# Antibody Fv interface review: Francisella tularensis tRNA (cytidine(34)-2'-O)-methyltransferase

Target methyltransferase: FEVKQLRRAGLEFHEFEDHKIYKNFAEFYQQNKDKQIWACTTKAKQYYHQVEFSCDDILLFGPETRGLPADVLELLKQTQLKIPMHKNSCSLNLSNSVAVILYGALNNIGFEKLGLL

Starting Fv, with each chain numbered sequentially: VH: EVQLQQSGAELARPGASVKLSCKASGYNFANSSIQWVKQRPGQGLEWIGAIIPVAGYTRYIQNFKGKATLTADKSSSTAYMQLSSLASEDSAVYYCARIDLDAEPQSMDYWGQGTSVTVSS VL: DIVMTQSPASLSMAIGEKVTIRCITSTDISRLLNWYQQKPGEPPKLLISEFGVLQPGVPSRFSSSGYGTDFVFTIENMLSEDVADYYCLQTYEAPFTFGGGTKLEIK

Here is the predicted structure of the unmutated complex.
Amino acid sequence: FEVKQLRRAGLEFHEFEDHKIYKNFAEFYQQNKDKQIWACTTKAKQYYHQVEFSCDDILLFGPETRGLPADVLELLKQTQLKIPMHKNSCSLNLSNSVAVILYGALNNIGFEKLGLL
Amino acid sequence: EVQLQQSGAELARPGASVKLSCKASGYNFANSSIQWVKQRPGQGLEWIGAIIPVAGYTRYIQNFKGKATLTADKSSSTAYMQLSSLASEDSAVYYCARIDLDAEPQSMDYWGQGTSVTVSS
Amino acid sequence: DIVMTQSPASLSMAIGEKVTIRCITSTDISRLLNWYQQKPGEPPKLLISEFGVLQPGVPSRFSSSGYGTDFVFTIENMLSEDVADYYCLQTYEAPFTFGGGTKLEIK
């Protein structure tokens, strides 16, 4: 169960350097319910480039095999994101999906404002 | 061992309300969703709705909006379903079942024994 | 809501025959389909979970196949203890939905 949180200036995140490990979903939710949580799923109705991100936002991804549980997606139904894909394309693997959405979010906040340029 | 223990049979008059309970043990109740399922005599299974105790989030299928109200008490590891404005079509066995939010696969793997509700005038 | 069309509604089979039950979904649910057995007076029992995973203690004569919208549940070599009602359930998205059920009897 992996969580990626956007950070100011230190947004040179390696995939696992700034993610926090939680025992289970309940612990994650209890500690983060006051933050904007984006569920990243192929089931979403909106694309990552269509939303506004803030530095403390959380990107939530499910396991490669089935993705996020349906109940978690229902809980987060208003804040789901997907990657634009060609109609017949294969899904990206989890690592690539994380990288695409993370850097899309960083670009939305602004690389220069975040001190990455 | 995972167990879901449901409350005993209910006999009610039309227009009354009943509150059914589903007590979980042997696992982390907060890290699950509790599903509720109706089965009328001789009929199939009908999903009512679910609750995610850690978030207090509920979802109902359209037919049960206004009929069923789901709650949970994390301290007692107990989920509840209140059925209101009871009518003869509410006579059924009601099951609770869990989904472990961290599990792969995501299935209703453990079920309560069922609670029979009988509505008679 | 995802509509689950389960067929047949009832089935009579001789001991030793192959049982086939189908579940057709109104939208692509990947492999997020489950199969349940229910005997009179008992709660449903999970036999096969998402991705066709056979549950502990369930005999290997039970299996499931399919992907997308078309799923098949199979019992090889029907036994008398297999007399029950069977249901498919999708866990792809809420509201979760059951198939209409199949009553399996001995011929």

All structures and binding changes described here are computational predictions, not experimental observations.

## The contacts with Arg66 and Glu74

The first variant changed heavy isoleucine 99 to valine and light leucine 32 to glycine, and predicted affinity was roughly maintained. Either residue at heavy 99 only grazed target Asp71, while glycine gave up the leucine's packing against target Arg66. That contact appeared dispensable, and the starting Fv remained the working design.

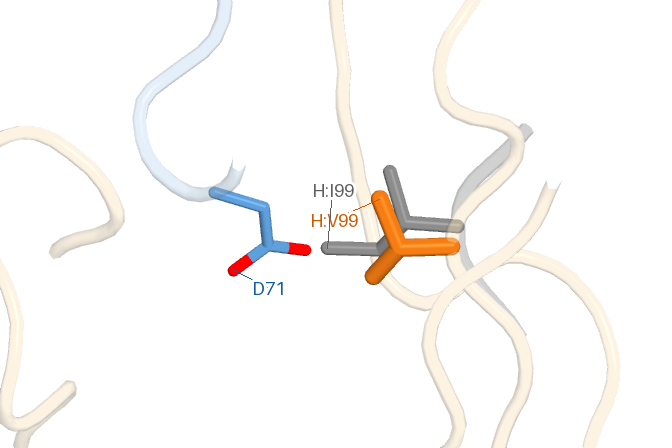
Heavy isoleucine 99 to valine near target Asp71, with the old side chain gray, the new one orange and target residues blue. Only one of the repeated predictions is pictured each time, with dashes for its possible hydrogen bonds; the text counts only contacts that most of the models share.

The modelled outcome for heavy tyrosine 57 to valine with light glutamate 93 to tryptophan was a loss against the working design. The tyrosine had packed against target Glu74 and Leu75 and hydrogen-bonded to Glu74's side chain and backbone. Valine, short and without a hydroxyl, kept only Leu75. Light Trp93 gained a contact with target Lys43, which apparently did not compensate.

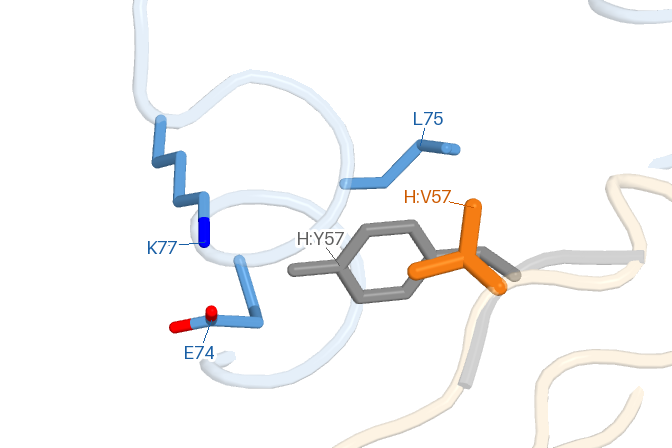
Heavy tyrosine 57 to valine, with target Glu74, Leu75 and Lys77.

## Asp71 and its helix

The Fv bearing heavy leucine 101 to phenylalanine and light phenylalanine 96 to arginine was predicted to engage the target more tightly, and became the working design. Heavy Leu101 had packed only against target Phe25, whereas the larger ring also reached Pro69, Asp71 and Val72. Light Arg96 traded packing against target Ala70 and Asp71 for a salt bridge to Asp71. Either gain could have offset heavy Asp102's lost contacts with target Asn24 and Phe25.

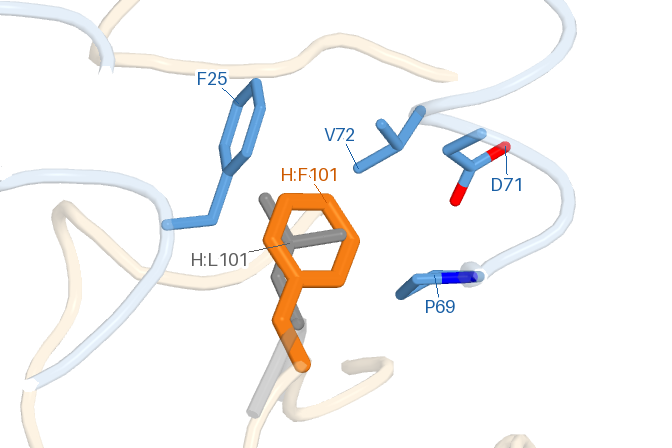
Heavy leucine 101 to phenylalanine, with target Phe25, Pro69, Asp71 and Val72.

The variant combining heavy serine 33 to arginine with light leucine 32 to tyrosine was a much weaker predicted binder than the working design. The serine had hydrogen-bonded to target Asp71, and the leucine had rested against Arg66. Both replacements added bulk, so crowding was plausible, but no reliable bound structure emerged to show it.

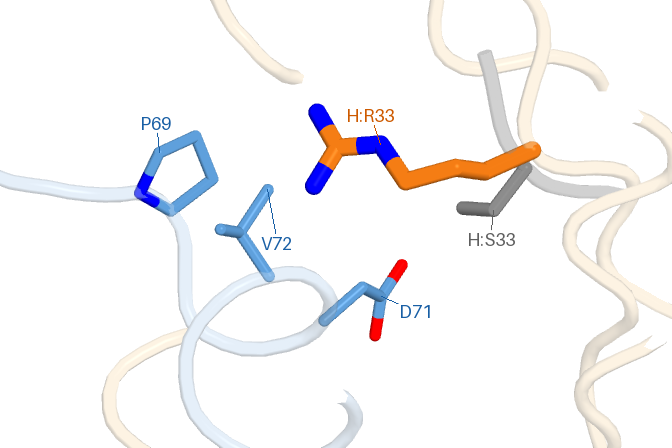
Heavy serine 33 to arginine, with target Pro69, Asp71 and Val72.

Light threonine 91 to serine together with light alanine 94 to leucine produced tighter computed binding, and both were carried forward. Where light Ala94 had touched only target Glu74, leucine spanned Ala70, Asp71 and Glu74, probably covering more of the helix surface. Light Ser91 made a backbone hydrogen bond to target Arg66, which the threonine had scarcely contacted in the working design.

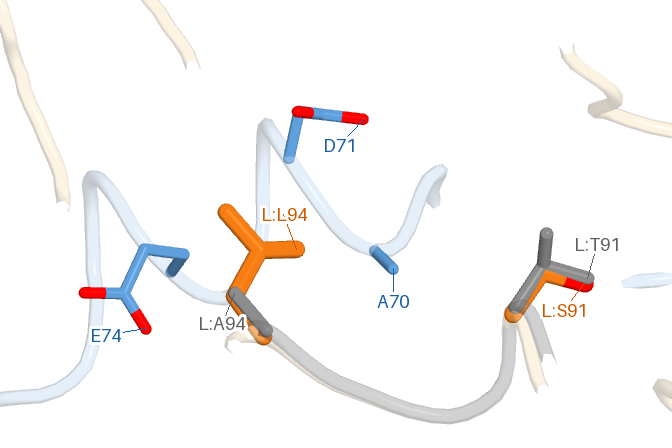
Light alanine 94 to leucine and threonine 91 to serine, with target Ala70, Asp71 and Glu74.

It seemed that heavy serine 33 to arginine with light leucine 94 to glutamate left predicted affinity far below the working design's. Heavy Arg33 formed a salt bridge to target Asp71, but light Glu94 put a negative charge beside both Asp71 and Glu74, where leucine had been neutral. Heavy Asn31 also lost its hydrogen bonds to the target backbone at Phe25 and Ala26. Charge repulsion and an ill-fitting arginine could both have contributed.

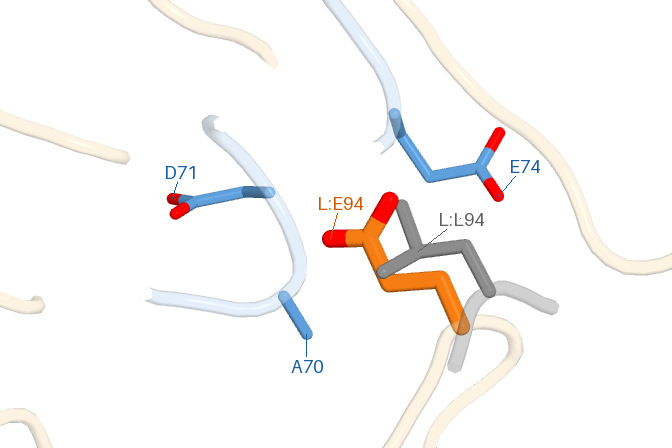
Light leucine 94 to glutamate, with target Ala70, Asp71 and Glu74.

After heavy isoleucine 52 to serine and light arginine 96 to asparagine, predicted affinity fell sharply relative to the working design. The isoleucine had packed against target Asp71, and the arginine had paired with its charge. Shorter, neutral side chains would be expected to weaken both interactions, although the variant could not be placed on the target with confidence.

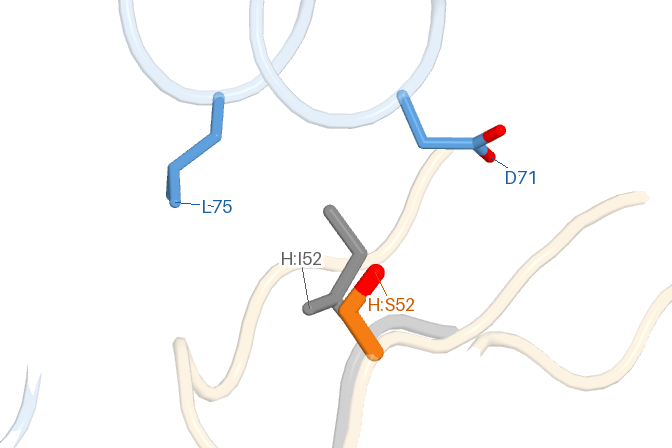
Heavy isoleucine 52 to serine, with the variant laid onto the earlier design's pose beside target Asp71 and Leu75.

## The heavy-chain loops and the target's two flanks

Against the working design, the modelled result of heavy valine 54 to tryptophan with heavy tyrosine 57 to leucine was a large loss. Valine had sat against target Ala26, Tyr29 and Gln30; tryptophan exchanged Gln30 for Phe25 and Leu75, while heavy Phe101 lost its contact with Phe25. Heavy Leu57 preserved the tyrosine's packing but not its hydrogen bonds to target Glu74 and Lys77. The bulky indole may have disturbed the fit, compounding the missing hydroxyl.

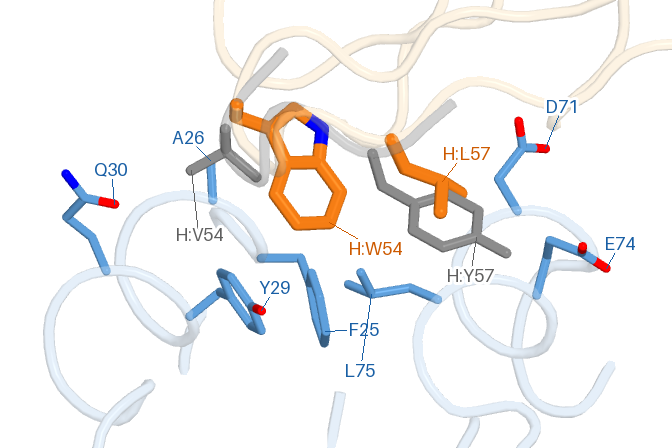
Heavy valine 54 to tryptophan and tyrosine 57 to leucine, with target Phe25, Ala26, Tyr29, Gln30, Glu74 and Leu75.

With heavy isoleucine 99 to proline and heavy glutamate 104 to tyrosine, the Fv was predicted to bind less tightly than the working design. Heavy 99 stayed marginal to target Asp71, and the tyrosine packed against Arg66 where glutamate had held no stable contact. Heavy Asn31 lost its packing against target Ala26. These contacts did not clearly explain the decline; proline may have constrained CDR-H3 unfavorably.

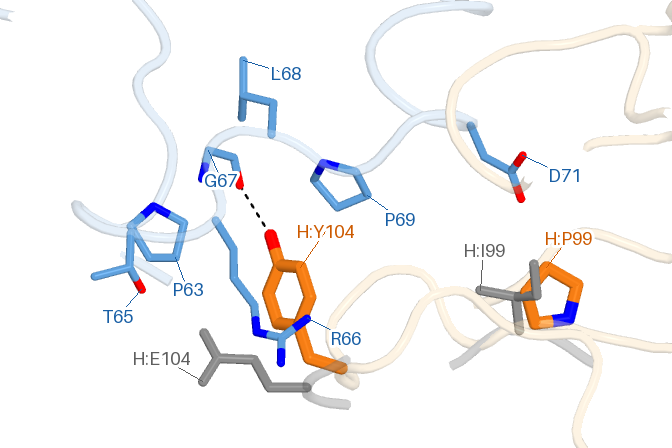
Heavy glutamate 104 to tyrosine and isoleucine 99 to proline, with target residues including Pro63, Arg66, Pro69 and Asp71.

The variant with heavy asparagine 28 to aspartate, heavy isoleucine 99 to valine and light leucine 32 to glycine was a stronger predicted binder, and became the working design. Heavy Asp28 hydrogen-bonded to target Asn24, which the asparagine had only brushed. Heavy Val99 remained peripheral, while light Gly32 made no lasting contact and light Glu50 lost its salt bridge to target Arg66. Because the valine and glycine together had been neutral earlier, the aspartate was the likely source of the gain, although the background had since changed.

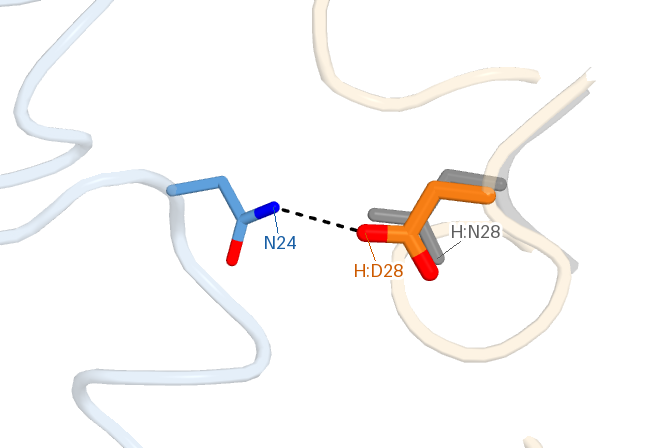
Heavy asparagine 28 to aspartate, with target Asn24.

## CDR-H3 and CDR-L3 around Pro69 to Glu74

Reverting heavy phenylalanine 101 to leucine, light leucine 94 to alanine and light arginine 96 to phenylalanine produced much looser computed binding than the working design showed. Heavy Leu101 no longer reached target Pro69 or Val72, light Ala94 kept only Glu74, and light Phe96 touched Ala70 instead of forming the Asp71 salt bridge. Heavy Asp102 recovered its contacts with target Asn24 and Phe25, apparently to little benefit.

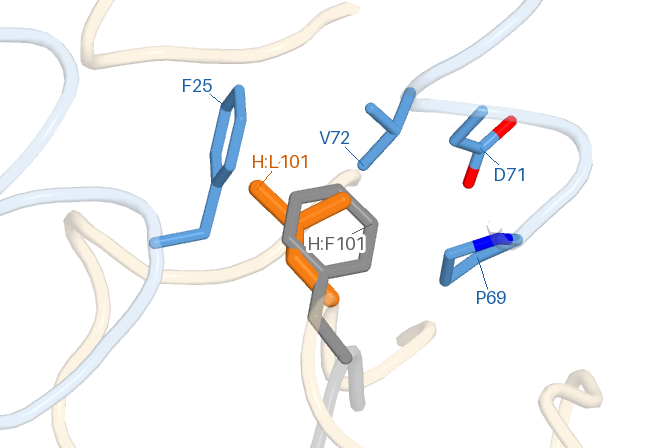
Heavy phenylalanine 101 to leucine, with target Phe25, Pro69, Asp71 and Val72.

Light serine 91 to threonine, leucine 94 to alanine and arginine 96 to phenylalanine appeared to leave predicted affinity lower than the working design's. Neither residue at light 91 did more than skim target Ala70, so the reduced packing at light 94 and the missing salt bridge at light 96 were the likelier causes. This decline was smaller than the preceding one, suggesting that heavy Phe101, retained here, made its own contribution.

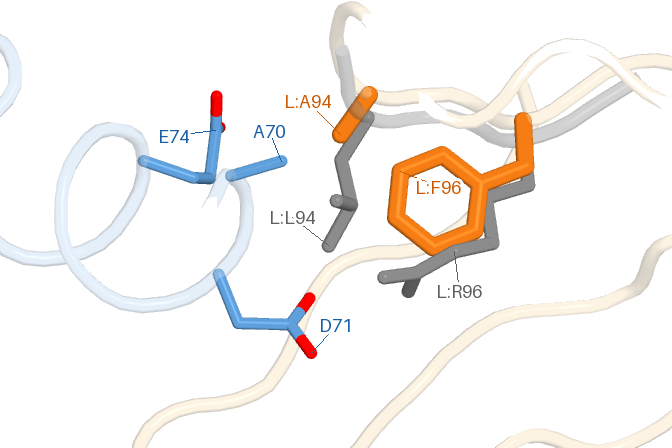
Light leucine 94 to alanine and arginine 96 to phenylalanine, with target Ala70, Asp71 and Glu74.

Following heavy alanine 103 to serine and heavy glutamine 106 to tyrosine, predicted affinity was essentially unchanged, and the working design was kept. Serine lost the alanine's faint contact with target Arg7. Tyrosine retained the glutamine's packing against target Pro69 and added Leu68 and a hydrogen bond to the Gly67 backbone. The contacts did not reveal why this brought no net gain.

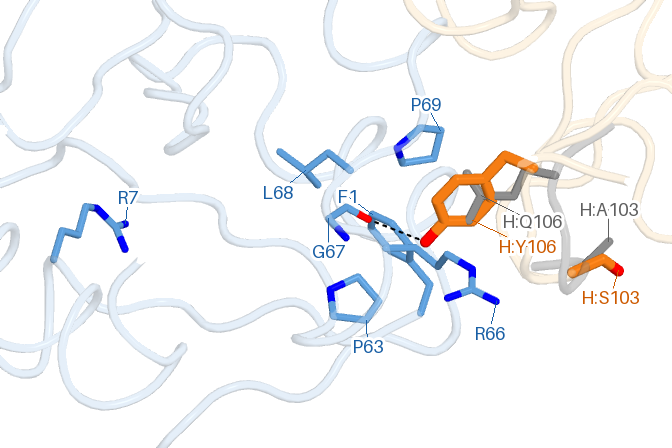
Heavy glutamine 106 to tyrosine and alanine 103 to serine, with target residues including Arg7, Gly67, Leu68 and Pro69.

## The polar network at Asp71

For heavy serine 33 to aspartate with light arginine 96 to isoleucine, the modelled outcome was a large loss against the working design. A hydrogen bond to target Asp71 gave way to a neighboring like charge, and isoleucine made no stable contact in place of the salt bridge. Heavy Gln35 also lost its hydrogen bond to Asp71, and heavy Arg59 switched its salt bridge from target Glu74 to Asp71. The pair probably dismantled the network accommodating that carboxylate.

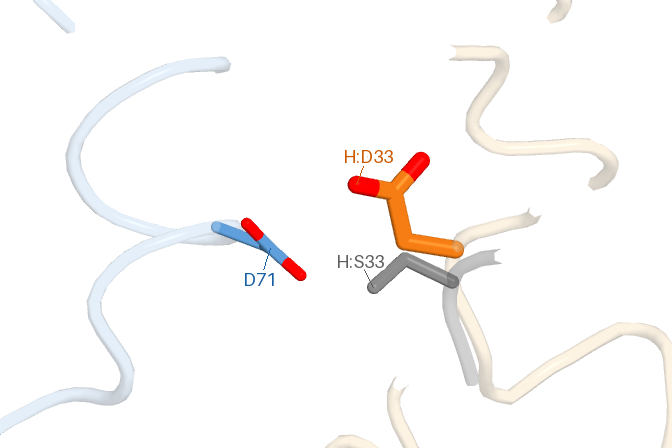
Heavy serine 33 to aspartate, with target Asp71.

## What the predictions favor

The best design overall carried heavy Asp28, Val99 and Phe101 with light Gly32, Ser91, Leu94 and Arg96. It was predicted to bind far more strongly than the starting Fv, with moderate confidence in the modelled interface.

Its sequence: VH: EVQLQQSGAELARPGASVKLSCKASGYDFANSSIQWVKQRPGQGLEWIGAIIPVAGYTRYIQNFKGKATLTADKSSSTAYMQLSSLASEDSAVYYCARVDFDAEPQSMDYWGQGTSVTVSS VL: DIVMTQSPASLSMAIGEKVTIRCITSTDISRGLNWYQQKPGEPPKLLISEFGVLQPGVPSRFSSSGYGTDFVFTIENMLSEDVADYYCLQSYELPRTFGGGTKLEIK

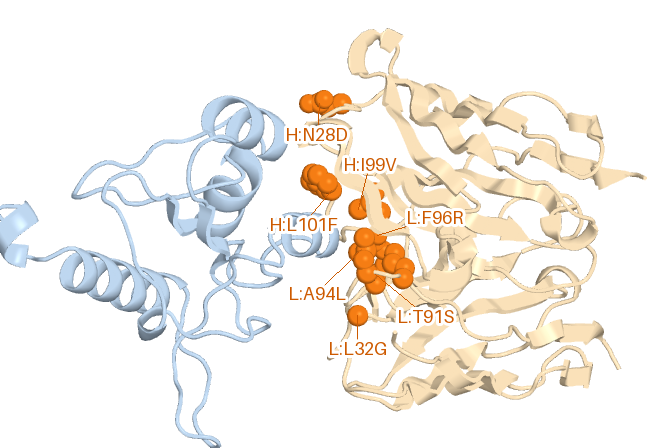
The whole final complex, with the target pale blue, the binder pale orange and side chains that differ from the start as orange spheres.

The predictions centered on target Asp71. They favored a positive partner at light 96, neutral hydrogen-bond donors at heavy 33 and 35, and hydrophobic cover from heavy Ile52, heavy Phe101 and light Leu94. Around that core, they favored a compact side chain at heavy 54, tyrosine at heavy 57 to both pack and hydrogen-bond at target Glu74, and probably aspartate at heavy 28 facing target Asn24. Light Leu32's contact with target Arg66 appeared expendable.

The replacements to avoid, though all were tested in combination, were acidic residues beside target Asp71 and Glu74, arginine at heavy 33, tryptophan at heavy 54, aliphatic residues at heavy 57, and any that removed the charge at light 96.